Client: A valine in a loop, surrounded by acidic residues, marks this site on the (S)-ureidoglycine aminohydrolase cupin domain-containing protein from Actinomycetes.

The target sequence is: MNEPELAAQRLLAQDAATVPVEHTPVDARDVVEGHPTQGAQTLHVQDVVEVGVWEITSGVVEDIETEEAFVVLSGRGRIEFADGSSLALHAGTVVRLQAGDRTRWTVYETLRKLYVLLPDSAKEVTS

The starting minibinder is: ESPFELLQKGVLRKSELDYIVREFRENDPNVKVKDVRIYKNEDGNLMVLIRLLVKDKDGEWHQEVFVARYIEEDQ

Predicted starting complex, target first:
């Protein structure tokens, strides 16, 4: 494989901020306020690791998280955790979520994040 | 076969994947389907990744991830 073909394999997106993301309404069972819509676009999958972009419009939603790290690309909001702590979200904010985290997201301006989904315990998965 | 037994096989047909996702979403309050991704690996094989949150008997959610060879059946 020549150098240009190798470079093409390395590039996941020219600009994560402009990757198209199709939205659907957030499941009503998860909505606390408003009529948010959301979507995600996977950029890469290798083994159990996934890289992608996620986007959600204004509103308040609740979720239970997977193992993840993300950086906010645009938008404004806040995450509250079950332990009472909270984090402000703006472009550049980097967050680590643990599987099972119960969260409430308050989205003030359409928020887009680049995320990496991570293994929970890559070597010792029990059934 | 149960959804978890099917997930252990390492090879899934489209009908089996649809069944697994439907069963978890409709009939198992201890499982959340967080991600289902069909992709081609480096060898060109069609694969599916299924990422779940599973509630254990202590009530704690933990992540389980399954990767299988995916066989897209012709209609």
């Amino acid at each position: 494989m020549n150098e240009p073909e190798l470079a093409a394999q390395r590039l996941l997106a020219q600009d994560a901020a402009t990757v198209p993301v199709e939205h659907t309404p957030v499941d009503a069972r998860d909505v606390v306020e408003g009529h948010p819509t959301q979507g995600a676009q996977t950029l890469h999958v290798q083994d159990v690791v996934e890289v992608g972009v996620w986007e959600i419009t204004s509103g308040v939603v609740e979720d239970i998280e997977t193992e993840e790290a993300f950086v906010v690309l645009s938008g404004r909001g806040r995450i509250e955790f079950a332990d009472g702590s909270s984090l402000a979200l703006h472009a550049g904010t980097v967050v680590r979520l643990q599987a099972g985290d119960r969260t409430r997201w308050t989205v003030y301006e359409t928020l887009r994040k680049l995320y990496v989904l991570l293994p929970d315990s890559a070597k010792e998965v029990t059934s | 076969e149960s959804p978890f037994e099917l997930l252990q096989k390492g090879v899934l047909r489209k009908s089996e994947l649809d069944y697994i996702v439907r069963e978890f979403r409709e009939n198992d309050p201890n499982v959340k389907v967080k991600d289902v991704r069909i992709y081609k690996n480096e060898d060109g094989n069609l694969m599916v990744l299924i990422r779940l949150l599973v509630k254990d008997k202590d009530g704690e959610w933990h992540q389980e991830v399954f990767v299988a060879r995916y066989i897209e059946e012709d209609q």

Consultant: That valine is target V48. Every statement about binding comes from computing how well the modelled chains fit, so neither structures nor outcomes are measured. Each variant mutates the template, the best binder so far.

Client: Take K34S/Q63L. Binder K34, in a loop, forms a salt bridge with target D63, while Q63, on strand 5, hydrogen-bonds to the target backbone at E67 and L118.

Consultant: Predicted binding is essentially unchanged, so the template stays. S34 grazes target T66, and L63 rests against target D120. Binder K32 picks up the salt bridge, perhaps compensating.

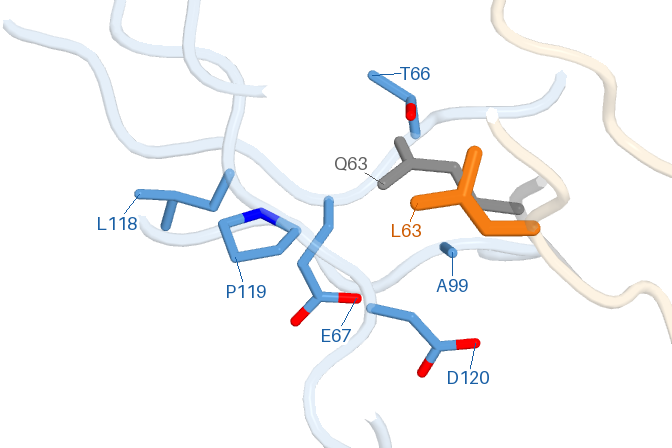
Q63L near target E67, L118 and D120, with the old side chain gray, the new one orange and target residues blue. In every panel, a dashed line is a polar contact in that particular model; some don't hold up in repeat predictions, and the text doesn't count them.

Client: What about Q63Y, putting a ring where glutamine makes those backbone bonds?

Consultant: That is predicted to weaken binding. The binder shifts, and tyrosine bonds to the backbone of target I64 instead, while binder K34 loses its bond there. The ring probably cannot fit as glutamine does.

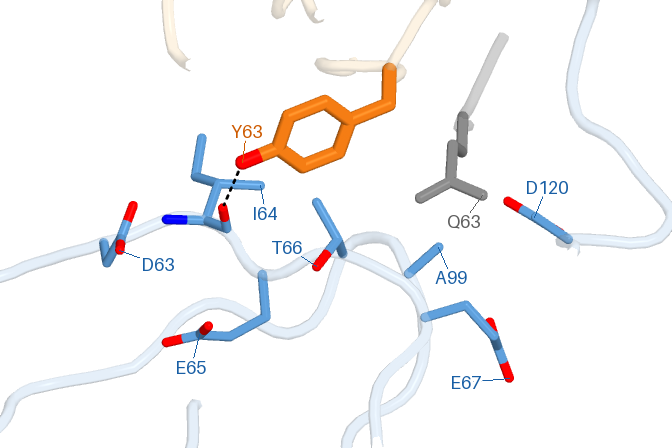
Q63Y beside target I64, E65 and T66.

Client: And D35P/L49N? Binder loop residue D35 lies near target E50, and L49, on strand 4, touches target V48.

Consultant: Predicted binding is improved, and this becomes the template. N49 hydrogen-bonds to the backbone of target D47, while P35 makes no lasting contact. The new bond, relief of charge repulsion, or both may help.

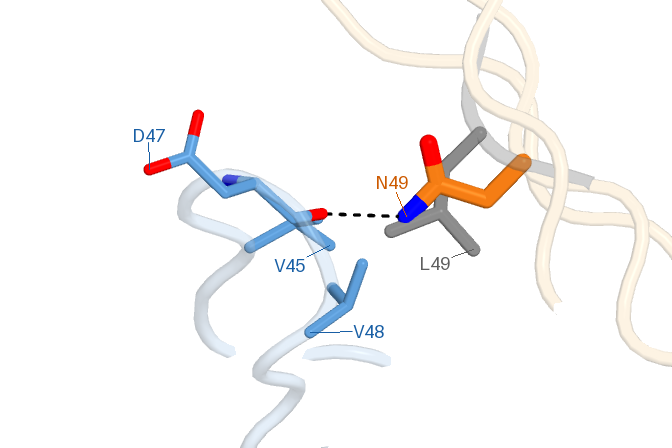
L49N with target V45, D47 and V48.

Client: E42K/N49L changes a loop residue that grazes target Q46, plus the asparagine bonded to target D47. What follows?

Consultant: The pair is expected to reduce affinity. K42 has no steady partner, and L49 trades the hydrogen bond for contact with target V48. That suggests asparagine matters, though its effect is not isolated.

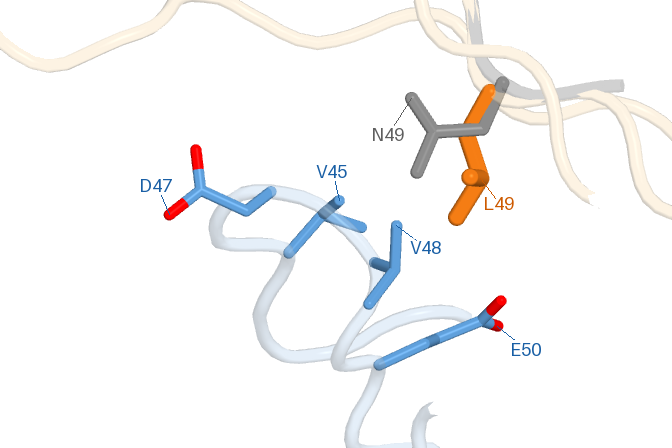
N49L beside target D47 and V48.

Client: How does Q63L fare alone? Here the glutamine bonds to target E67 and L118 and touches A99.

Consultant: Predicted binding is sharply reduced. Leucine lies against target T66, the binder moves, and its N49 loses the backbone bond. Leucine's side chain cannot hydrogen-bond, but it is tolerated alongside K34S in the starting design, so the cost apparently depends on context.

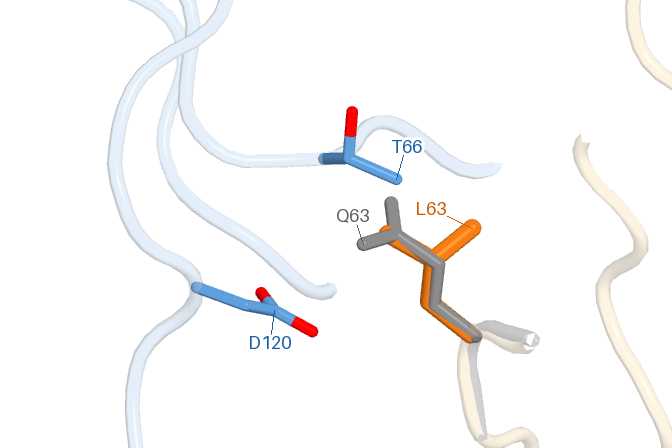
Q63L near target T66 and D120, with the old binder overlaid on the new pose.

Client: Consider I20V/R37L/E64R. Binder R37, on strand 3, bonds to target T42 and pairs with E50. Binder I20, in a helix, and E64, on strand 5, lack steady contacts.

Consultant: Together they are predicted to strengthen binding, and all enter the template. L37 nestles against target T42, V45 and E50, while R64 brushes target D120. Nonpolar packing and a more complementary charge may both contribute.

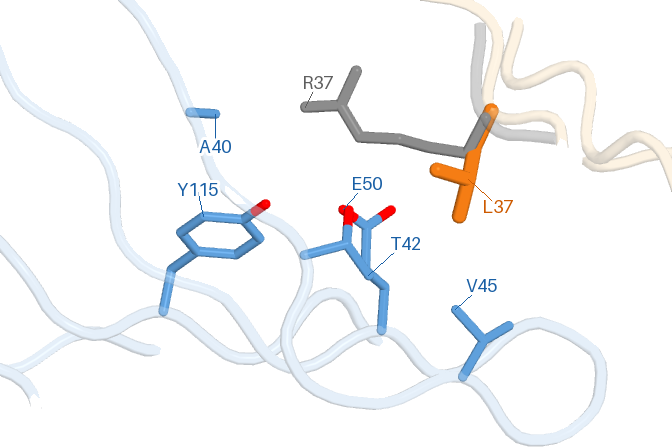
R37L among target T42, V45 and E50.

Client: K32E reverses a charge on strand 2, where lysine touches target I64. What happens?

Consultant: It is expected to enhance affinity and is carried forward. E32 sits near target D63, another negative charge, so its own contacts do not explain the gain. Binder V65 gains a backbone bond to target D120, and binder V67 reaches target V48, suggesting an indirect effect.

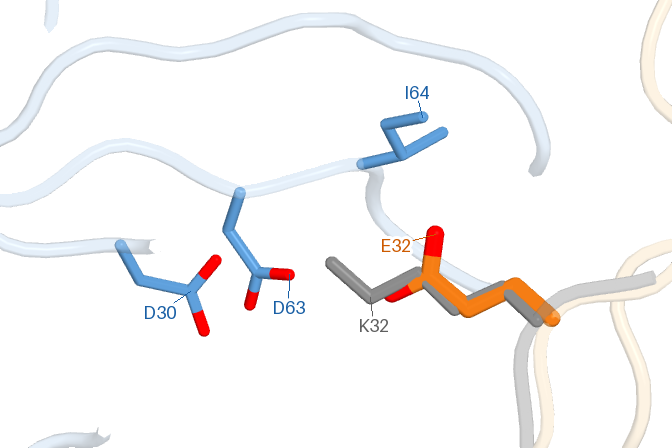
K32E near target D30, D63 and I64.

Client: What of R51V/V65N? Binder R51, on strand 4, bonds to the target backbone at V48 and L118. Binder V65 touches target V48 besides bonding to D120.

Consultant: This is predicted to impair binding severely. V51 only skims target T66 and L117, and N65 keeps the valine contact but loses the bond. Losing arginine's reach is a plausible cause, though either mutation could contribute.

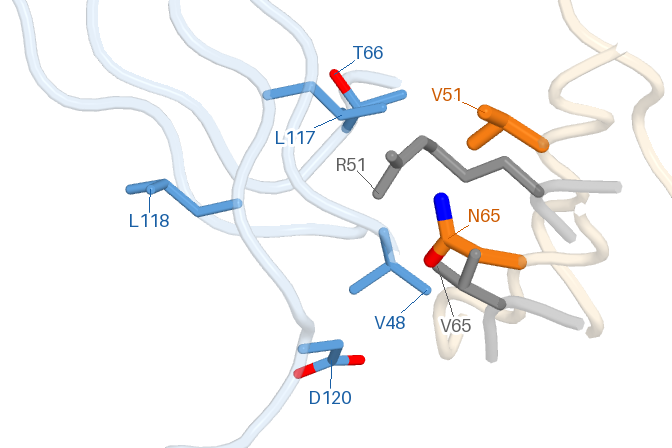
R51V/V65N with target V48, T66, L118 and D120.

Client: And E32R/N49L, replacing the glutamate near target D63 and the asparagine bonded to target D47?

Consultant: Predicted binding is reduced. R32 forms salt bridges with target D30 and D63, but L49 makes only glancing contacts. Both variants that restore this leucine fall behind, pointing toward the lost backbone bond.

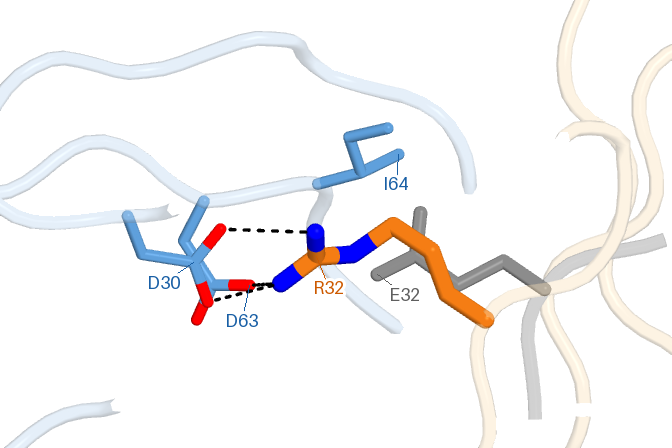
E32R beside target D30, D63 and I64.

Client: Suppose L37R alone replaces the leucine lying against target T42, V45 and E50?

Consultant: Affinity is expected to fall. Arginine regains its hydrogen bond and salt bridge, but binder V65 loses its bond to target D120, and binder V67 leaves target V48. Leucine may let the sheet settle better.

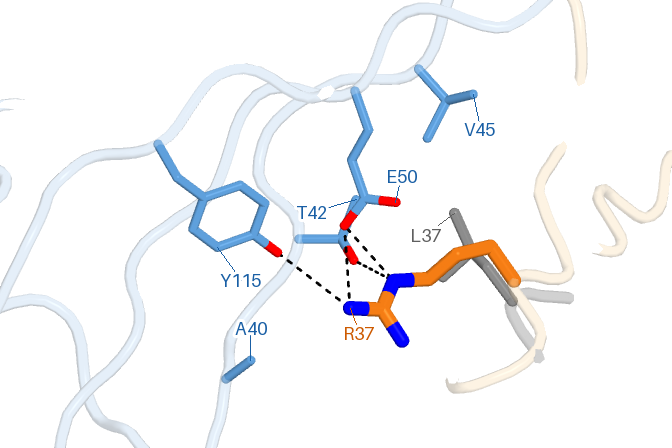
L37R with target T42, E50 and Y115.

Client: What if that change comes within P35T/L37R/A68L? Neither P35 nor A68, on the binder's strand 5, has a steady target contact.

Consultant: Predicted binding is about the same, and the template stays. R37 again pairs with target E50, T35 brushes target L117, and L68 has no stable partner. A new bond from binder Y39 to the backbone of target D47 may offset arginine's cost.

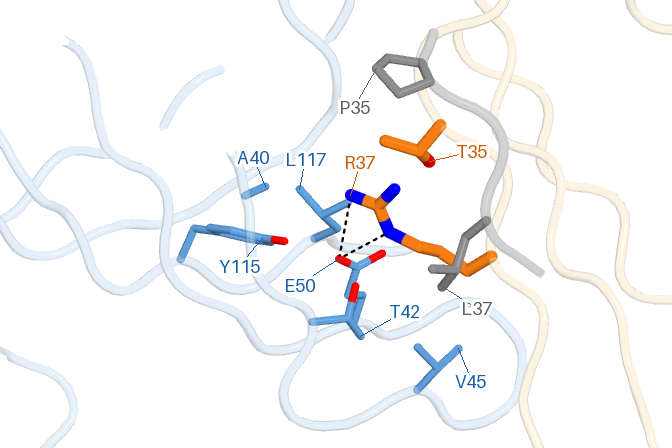
L37R and P35T near target T42, E50 and L117.

Client: How about D56Q/V67I? Binder D56, on strand 4, makes no lasting contact, while V67 touches target V48.

Consultant: The variant is predicted to weaken binding. Q56 remains unengaged and I67 touches target D47 and V48, but binder R51 and V65 lose their bonds to target L118 and D120, respectively. The extra bulk may disturb the fit.

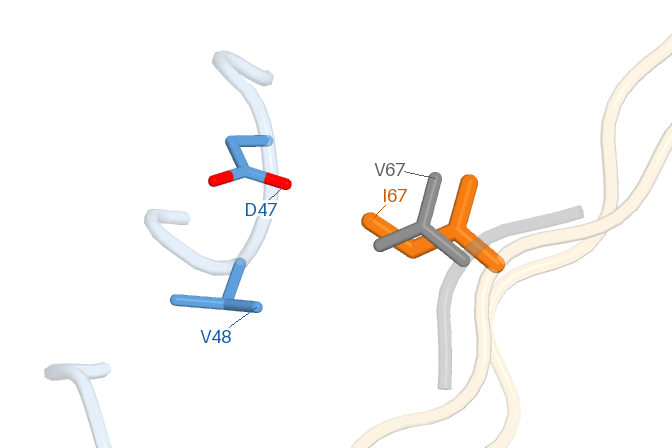
V67I beside target D47 and V48.

Client: R51Q/L53F changes the backbone-binding arginine and its strand neighbor, which lies across target I64, E65, T66 and A99. What is the result?

Consultant: Predicted binding is greatly reduced. No reliable arrangement emerges, so new contacts cannot be read. Shorter reach at binder position 51 or crowding at 53 could be responsible.

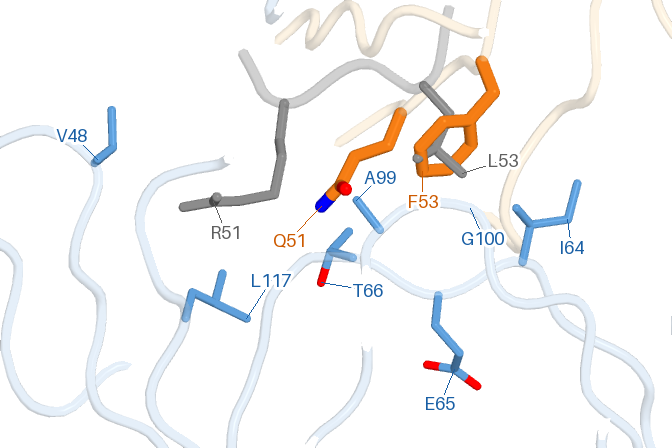
R51Q/L53F with target V48, I64, T66 and A99.

Client: And P35T alone, where proline has no steady target partner?

Consultant: It is expected to reduce affinity. Threonine grazes target E50 and L117, and binder W61 loses contact with target G100. Proline may help shape the loop, although threonine is tolerated alongside L37R/A68L.

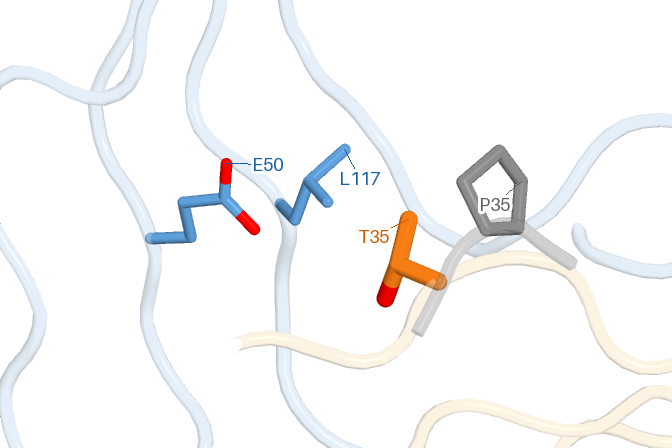
P35T near target E50 and L117.

Client: What does R64E do? That arginine only brushes target D120, E124 and S127.

Consultant: It is predicted to impair binding. Glutamate makes no steady contact, and binder V65 loses its bond to target D120. Positive charge probably suits this acidic stretch even without a firm salt bridge.

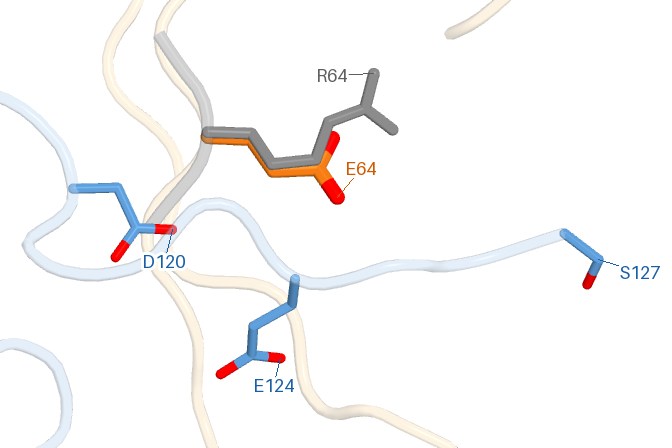
R64E with target D120, E124 and S127.

Client: Consider E32M/K34Q/Q63R. Binder E32 is near target D63, with which binder K34 pairs. Binder Q63 now bonds to target E67, L118, D120 and E124.

Consultant: A large loss of affinity is predicted, with no dependable placement of the binder. Replacing Q63 is a reasonable suspect, but these mutations cannot be separated.

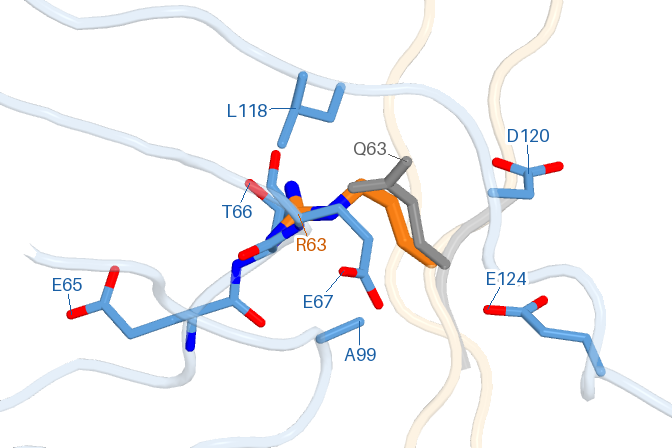
Q63R near target E67, L118 and D120, with the variant overlaid on the earlier design's pose.

Client: And L37F/R51A/Q63R? That replaces the leucine against target T42, V45 and E50, along with the arginine and glutamine that grip the target backbone.

Consultant: It is predicted to weaken binding drastically. The binder's position is too uncertain to assign contacts. Lost backbone bonds may be the cause, though the larger ring could also interfere.

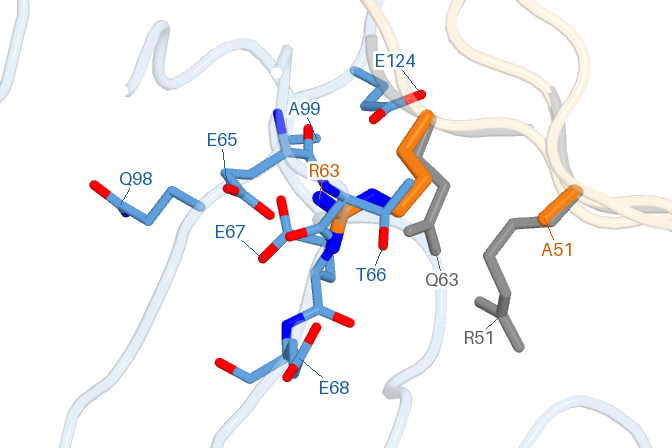
Q63R and R51A near target E65, T66 and E67, with the variant superimposed on the earlier design's pose.

Client: Which design comes out best?

Consultant: The template carrying I20V/K32E/D35P/R37L/L49N/E64R. Its predicted binding is far better than the starting design's, and its interface is modelled with confidence.

Its sequence is: ESPFELLQKGVLRKSELDYVVREFRENDPNVEVKPVLIYKNEDGNLMVNIRLLVKDKDGEWHQRVFVARYIEEDQ

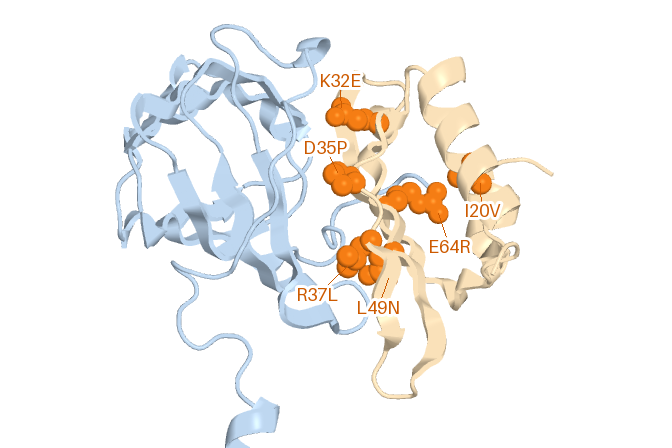
The final complex, with the target pale blue, the binder pale orange and side chains that differ from the start as orange spheres.

Client: So what does this target want from a binder?

Consultant: The predictions favor polar side chains that hydrogen-bond to its backbone: binder N49 to target D47, binder R51 to target V48 and L118, and binder Q63 to target E67 and L118. Around them, they favor moderately sized nonpolar residues at binder L37, L53, V65 and V67. Binder Y39 and W61 add aromatic packing, though neither is varied, and K34 supplies a salt bridge that may be dispensable.

At the binder's edges, the predictions prefer proline at 35, arginine at 64 and, less explicably, glutamate at 32. They generally disfavor replacing the backbone-binding residues, and variants with extra bulk at 53 or 67 fare worse, though always with another mutation present. Avoid assuming that this acidic site rewards every positive charge: arginine at 32 or 37 forms salt bridges without improving predicted binding.